Engineer: The surface our nanobody covers is a strand and its neighboring loops on a DUF1918 domain-containing protein from Kutzneria.

The target is: MYAEAGDMLVVESFSIGRPGKRGLILEVRGADGAPPYVVRWLESSREATVFPGPDARVVRAAGAAPRG

The starting nanobody is: QVQLQESGGGLVQPGGSLRLSCAASGFTSSNFMMGWFRQAPGKEREFVAASIIIGGTNNYADSVKGRFTISTDNAKNTVYLQMNSLNSGDTAVYYCAAAGYRGGAYTFSDEDAYWGQGTQVTVSS

A model of the two together, with the target as the first chain:
Amino acid sequence: MYAEAGDMLVVESFSIGRPGKRGLILEVRGADGAPPYVVRWLESSREATVFPGPDARVVRAAGAAPRG
Amino acid sequence: QVQLQESGGGLVQPGGSLRLSCAASGFTSSNFMMGWFRQAPGKEREFVAASIIIGGTNNYADSVKGRFTISTDNAKNTVYLQMNSLNSGDTAVYYCAAAGYRGGAYTFSDEDAYWGQGTQVTVSS
């Protein structure tokens, strides 16, 4: 898995009655674009260091500038 | 409930080696990730290395890749961090952490993960 700051982490839902969740990747903390990512979840606005599982994917944010 | 016990910290010369270990108890699931974060005075806690306890891929921060090696003993729910070629930038309190698989990810936050008490590693010149 590869990501850059500004990309979106999308996690498919497998919970009953819940939609999938999306998070903004604020920072990449692994080597060479690898996990973990510092993610701000859009639904909760909470931030955490996240290792995505197999049901997650990175969606490239077109034109997004890296944050610092 | 869930408890994490770190050991192996200490004082070491530059270029030296240390091996940290962390044993977990009280988990009710086999699908969890363990790893190491570190915090130097006045800095944020930063990721060092992590692995899924059973059959997982090892993950490293850029600053330690090639010098540190994480390994696991899944029969004992224990993770090890072999630290080689230590330098003054590695001086920190090293925290063991564990996170279960939930909501499609392993999440290391104060709310969603378990944290050890920390063990001091000091690289003196």
């Amino acid at each position: 898995m590869y990501a850059e700051a500004g990309d979106m982490l999308v996690v498919e839902s497998f919970s009953i009655g819940r939609p999938g969740k999306r998070g903004l990747i604020l920072e990449v903390r692994g080597a060479d674009g690898a996990p973990p990512y510092v993610v701000r979840w859009l639904e909760s606005s909470r931030e955490a260091t996240v290792f995505p599982g197999p049901d997650a994917r990175v969606v490239r944010a077109a034109g997004a500038a890296p944050r610092g | 409930q869930v408890q994490l016990q770190e050991s192996g910290g200490g004082l070491v010369q530059p270029g030296g080696s240390l091996r940290l270990s962390c044993a977990a108890s009280g988990f009710t699931s086999s699908n969890f990730m363990m790893g190491w974060f570190r915090q130097a005075p006045g800095k944020e806690r930063e990721f060092v290395a992590a692995s899924i306890i059973i059959g997982g891929t090892n993950n490293y921060a850029d600053s330690v890749k090639g010098r540190f090696t994480i390994s696991t003993d899944n029969a004992k729910n224990t993770v090890y961090l072999q630290m080689n070629s230590l330098n003054s930038g590695d001086t920190a309190v090293y925290y063991c952490a564990a996170a279960g698989y939930r909501g499609g990810a392993y999440t290391f936050s104060d709310e969603d993960a378990y944290w050890g008490q920390g063990t001091q590693v000091t690289v003196s010149s």

Numbering runs sequentially along each chain, not by an antibody scheme. How do the two meet?

Analyst: The binder's CDR3 loop pairs backbone to backbone with target Thr49, Phe51 and Gly53, while several binder side chains gather around Phe51. Every structure and effect on binding here comes from computation, not measurement.

Engineer: What about valine in place of Tyr106 and tyrosine in place of Phe108? Both CDR3 residues touch target Phe51, and their backbones bond to Phe51 and Thr49, respectively.

Analyst: That is a large predicted loss. No reliable binding pose emerges, so contacts cannot show which mutation is responsible.

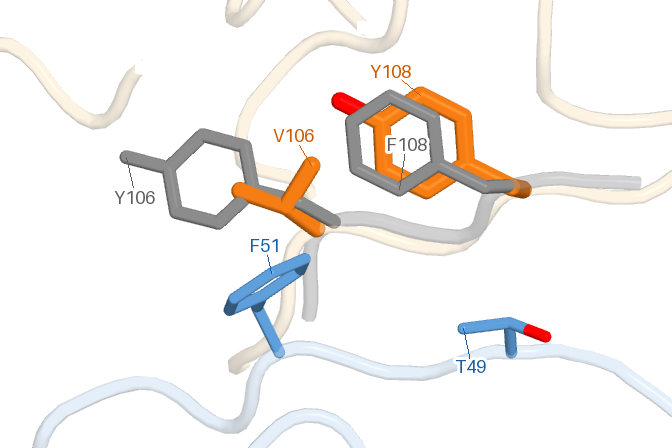
Valine in place of Tyr106 and tyrosine in place of Phe108, with old side chains gray, new ones orange, and target Thr49 and Phe51 blue. These views use one predicted model apiece and draw its polar contacts as dashes; the description keeps to bonds found in a majority of the models.

Engineer: And glutamine in place of Tyr101, whose CDR3 ring rests on target Gly53 and Pro54?

Analyst: It underperforms the start in silico. Glutamine only grazes those residues, probably because it lacks a broad ring to lay against glycine and proline.

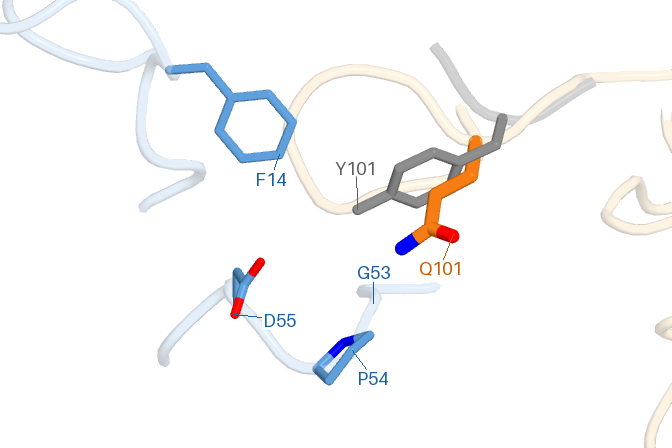
Glutamine in place of Tyr101, near target Gly53 and Pro54.

Engineer: How about histidine in place of Tyr106, which both bonds to and leans on target Phe51?

Analyst: It is predicted to be harmless, though no improvement. The backbone bond survives without the packing, suggesting that tyrosine's side-chain contact is dispensable.

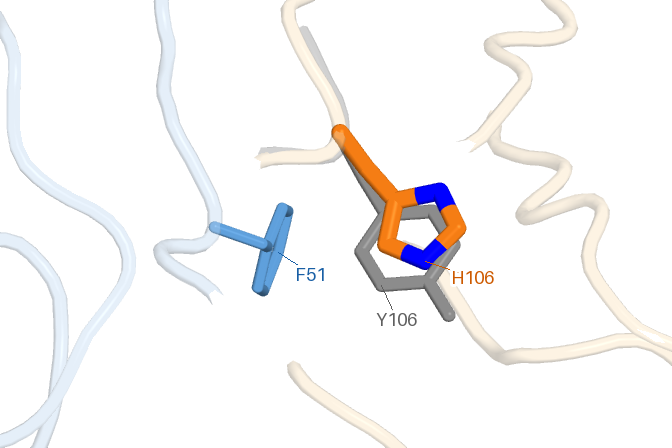
Histidine in place of Tyr106, beside target Phe51.

Engineer: What does arginine in place of Tyr101 do, where the ring covers target Gly53 and Pro54?

Analyst: It is predicted to be very harmful, leaving no dependable pose. A flexible, charged side chain may be a poor match for this largely nonpolar patch.

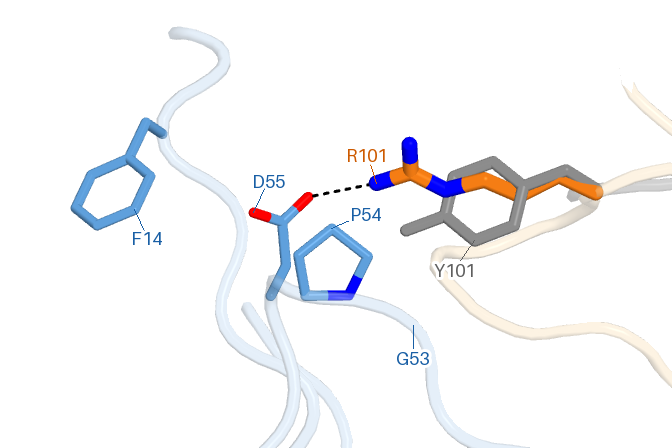
Arginine in place of Tyr101, near target Gly53 and Pro54.

Engineer: Consider arginine in place of Phe32, threonine in place of Asn58 and phenylalanine in place of Tyr101. Only Tyr101 has steady target contacts, at Gly53 and Pro54.

Analyst: This candidate ties with the start in silico and is not kept. Positions 32 and 58 stay uninvolved, and phenylalanine preserves both contacts, so the ring seems to matter more than the hydroxyl.

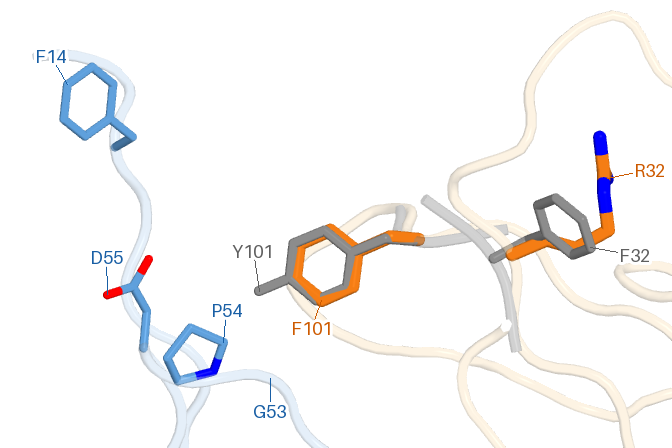
Phenylalanine in place of Tyr101 and arginine in place of Phe32, with target Gly53 and Pro54.

Engineer: What about tyrosine in place of Phe108 alone, at the contact with target Thr49 and Phe51?

Analyst: It is predicted to be harmless, and the start remains the current lead. The Thr49 bond holds, the Phe51 packing goes, and binder Thr107 picks up target Val50. The earlier loss therefore probably involves Val106, alone or in combination.

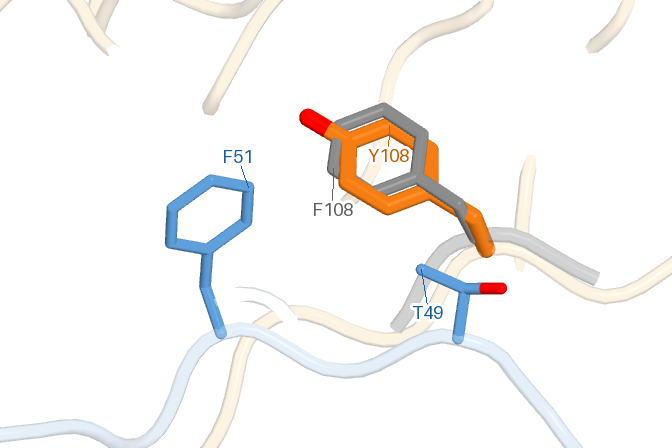
Tyrosine in place of Phe108, beside target Thr49 and Phe51.

Engineer: Take threonine in place of Asn58, phenylalanine in place of Tyr101 and threonine in place of Ser109. Asn58 has no steady partner, Tyr101 covers target Gly53 and Pro54, and Ser109 touches target Ala48.

Analyst: That brings a predicted gain, and all three enter the current lead. Their own contacts are unchanged, but binder Phe47 reaches target Arg29, binder Asn59 bonds to the backbone of target Pro35, and binder Lys65 meets target Ala31. Thr109 may help reseat the binder, though no candidate isolates it.

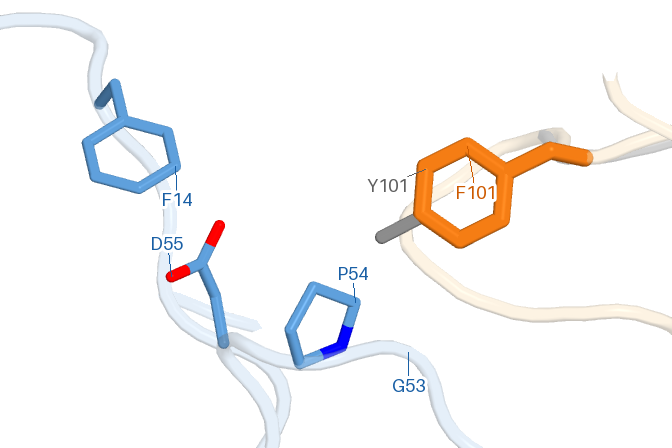
Phenylalanine in place of Tyr101, near target Gly53 and Pro54.

Engineer: What of aspartate in place of Ser30, isoleucine in place of Met33 and tyrosine in place of Asp112? Only Met33, in CDR1, steadily touches the target, at Phe51.

Analyst: The predicted loss is large, with no trustworthy pose. Branched isoleucine might fit poorly beside Phe51, but the other mutations could also be responsible.

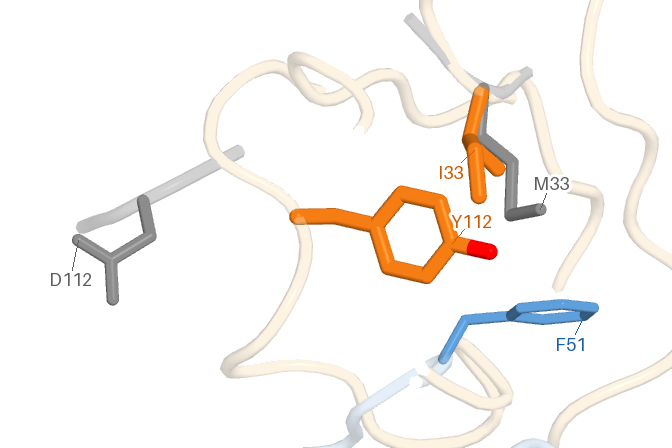
Isoleucine in place of Met33 and tyrosine in place of Asp112, overlaid on the earlier pose with target Phe51.

Engineer: And glutamate in place of Gly103 with asparagine in place of Phe108? Gly103 skims target Val11 and Lys21, while Phe108 bonds to target Thr49.

Analyst: The pair underperforms badly in silico. Glutamate forms a salt bridge with Lys21 and the backbone bond persists, but binder Phe37 loses Thr49. Losing glycine's flexibility or phenylalanine's bulk may outweigh the charge pairing.

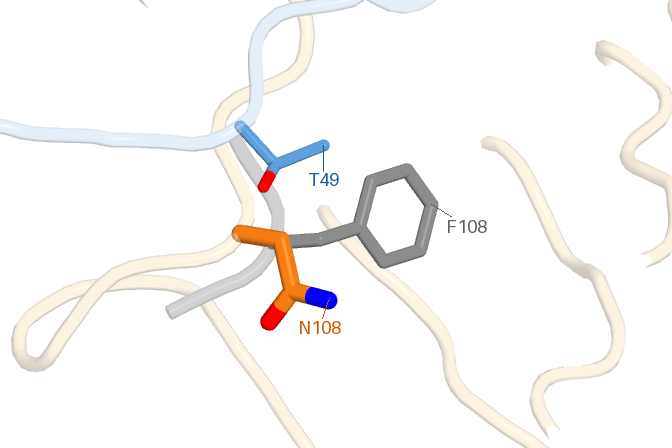
Asparagine in place of Phe108, beside target Thr49.

Engineer: How does tyrosine in place of Phe108 fare in the current lead, where that backbone bonds to target Thr49?

Analyst: Here it is predicted to be harmful. The bond remains, so the contacts offer no explanation. A mutation tolerated in one background can be costly in another.

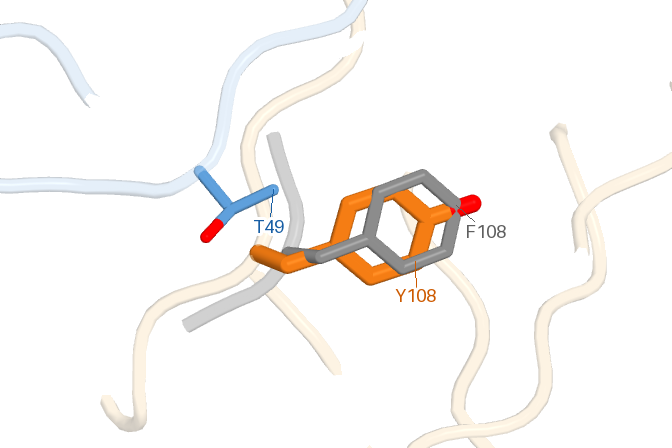
Tyrosine in place of Phe108, beside target Thr49.

Engineer: What about valine in place of Ala105, a CDR3 residue that just brushes target Val50 through Gly53?

Analyst: It is predicted to be helpful and joins the current lead. Valine nestles against target Trp41, Val50 and Pro52, apparently filling hydrophobic space that alanine leaves open. The backbone of binder Gly103 now bonds to target Lys21, and binder Thr107 meets target Val50, although framework residues Phe37 and Lys65 lose their contacts.

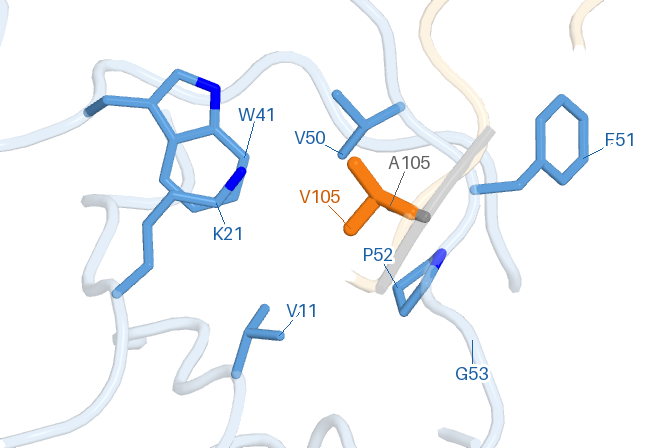
Valine in place of Ala105, among target Trp41, Val50 and Pro52.

Engineer: Suppose we have phenylalanine in place of Met33 and tryptophan in place of Asn59. Both originals touch target Phe51, and Asn59, in CDR2, bonds to target Pro35.

Analyst: That gives a predicted loss. Both rings reach Phe51, but the Pro35 hydrogen bond disappears, and extra bulk seemingly cannot compensate.

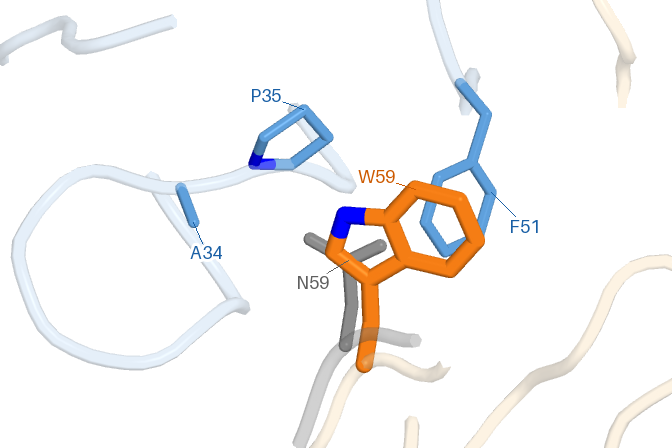
Tryptophan in place of Asn59, near target Pro35 and Phe51.

Engineer: How about tyrosine in place of Thr57, isoleucine in place of Arg102 and serine in place of Thr107? Only Thr107 has a steady partner, target Val50.

Analyst: This candidate underperforms the current lead in silico. Binder Phe37 regains target Thr49, but Tyr57 hardly reaches target Pro35, and serine only skims Val50 and its neighbors. Threonine's missing methyl group is a plausible cause.

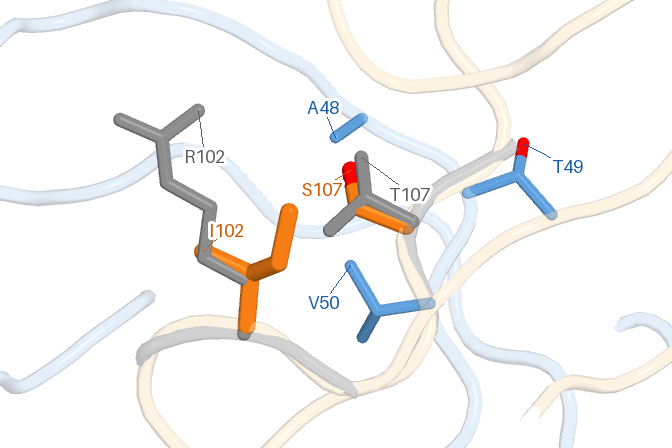
Serine in place of Thr107 and isoleucine in place of Arg102, with target Ala48, Thr49 and Val50.

Engineer: And proline in place of Met33 with tryptophan in place of Thr107, which touch target Phe51 and Val50, respectively?

Analyst: Together they are predicted to be very harmful, and no convincing pose remains. Proline could distort the backbone, or tryptophan could crowd the paired strands.

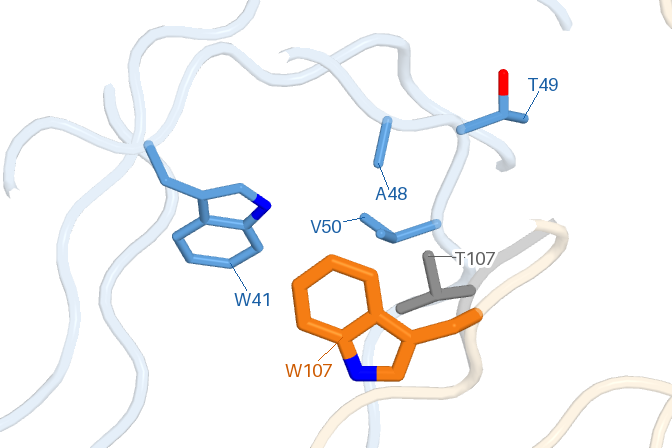
Tryptophan in place of Thr107, near target Trp41 and Val50.

Engineer: Consider methionine in place of Ala50, glutamine in place of Gly103 and leucine in place of Val105. On the target, the alanine touches Phe51, the glycine bonds to Lys21, and the valine meets Trp41, Val50 and Pro52.

Analyst: The result is a predicted loss. Methionine keeps Phe51, leucine adds target Val11, and binder Phe37 regains target Thr49, but the Lys21 bond goes. Both candidates that replace Gly103 lose ground, hinting that the loop prefers glycine, though neither changes it alone.

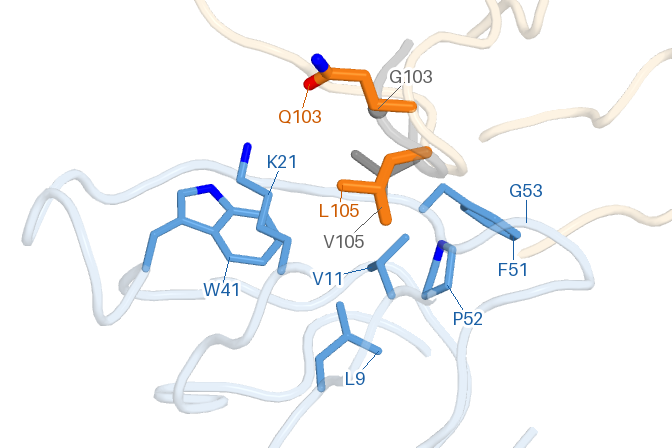
Leucine in place of Val105 and glutamine in place of Gly103, near target Val11, Lys21 and Trp41.

Engineer: What about aspartate in place of Ser29, a CDR1 residue without a lasting target contact?

Analyst: It is predicted to be harmless and is not carried forward. Binder Lys65 regains target Ala31, but aspartate stays off the interface, which likely explains the tie.

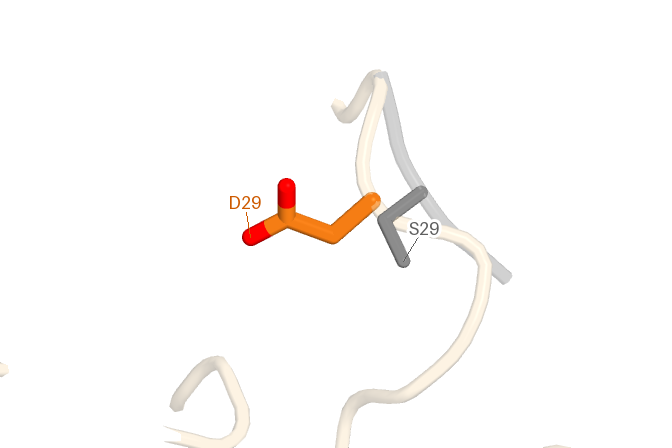
Aspartate in place of Ser29, with no target residue close enough to draw.

Engineer: Take phenylalanine in place of both Met33 and Ala50, which flank target Phe51, plus methionine in place of Phe101, which covers target Gly53 and Pro54.

Analyst: That underperforms in silico. Both new rings touch Phe51 and binder Lys65 meets target Ala31, but methionine holds only Pro54. Either crowding around Phe51 or the missing ring at 101 could account for it.

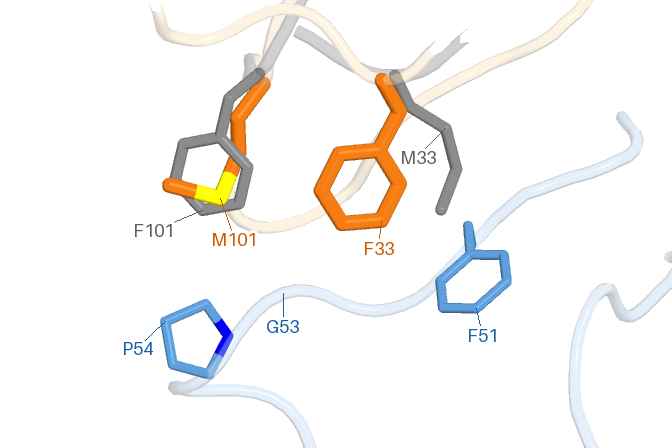
Methionine in place of Phe101 and phenylalanine in place of Met33, with target Phe51, Gly53 and Pro54.

Engineer: And leucine in place of Ile52, which has no steady partner, with asparagine in place of Thr109, which touches target Ala48?

Analyst: This outperforms the current lead in silico, and both mutations stay. Leucine remains uninvolved, while asparagine keeps Ala48 and hydrogen-bonds to the backbone of target Glu47 and Thr49. Its amide probably extends the pairing along the strand, though leucine may contribute indirectly.

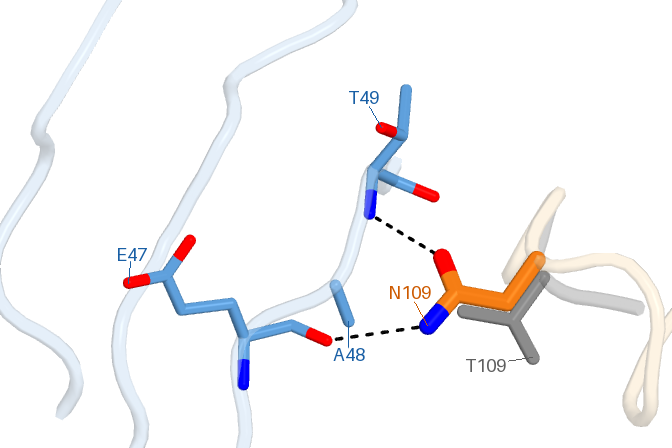
Asparagine in place of Thr109, beside target Glu47, Ala48 and Thr49.

Engineer: Which design is best overall?

Analyst: That one, with a large predicted gain over the start. It carries Leu52, Thr58, Phe101, Val105 and Asn109.

Its sequence is: QVQLQESGGGLVQPGGSLRLSCAASGFTSSNFMMGWFRQAPGKEREFVAASLIIGGTTNYADSVKGRFTISTDNAKNTVYLQMNSLNSGDTAVYYCAAAGFRGGVYTFNDEDAYWGQGTQVTVSS

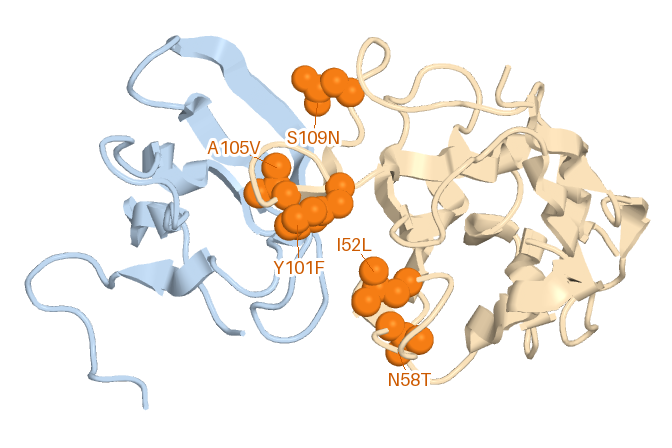
The whole complex, with the target pale blue, the binder pale orange, and side chains that differ from the start as orange spheres.

Engineer: So what does this target want from a binder?

Analyst: The predictions favor a CDR3 whose backbone at 104, 106 and 108 pairs with target Gly53, Phe51 and Thr49. Along it, they favor an aromatic ring at 101 over target Gly53 and Pro54, and a compact hydrophobic valine at 105 against target Trp41, Val50 and Pro52. Combined mutations also point to glycine at 103, threonine at 107 and asparagine at 109.

Binder Met33, Phe47, Ala50 and Asn59 surround target Phe51, with Asn59 also bonding to target Pro35. At the edges of the final model, binder Lys65 and Asp112 form salt bridges with target Asp32 and Arg46, respectively.

The predictions argue against glutamine or arginine at 101 and, depending on background, tyrosine at 108. Less certainly, they also disfavor valine at 106, asparagine at 108, replacing Met33, and adding bulk around target Phe51.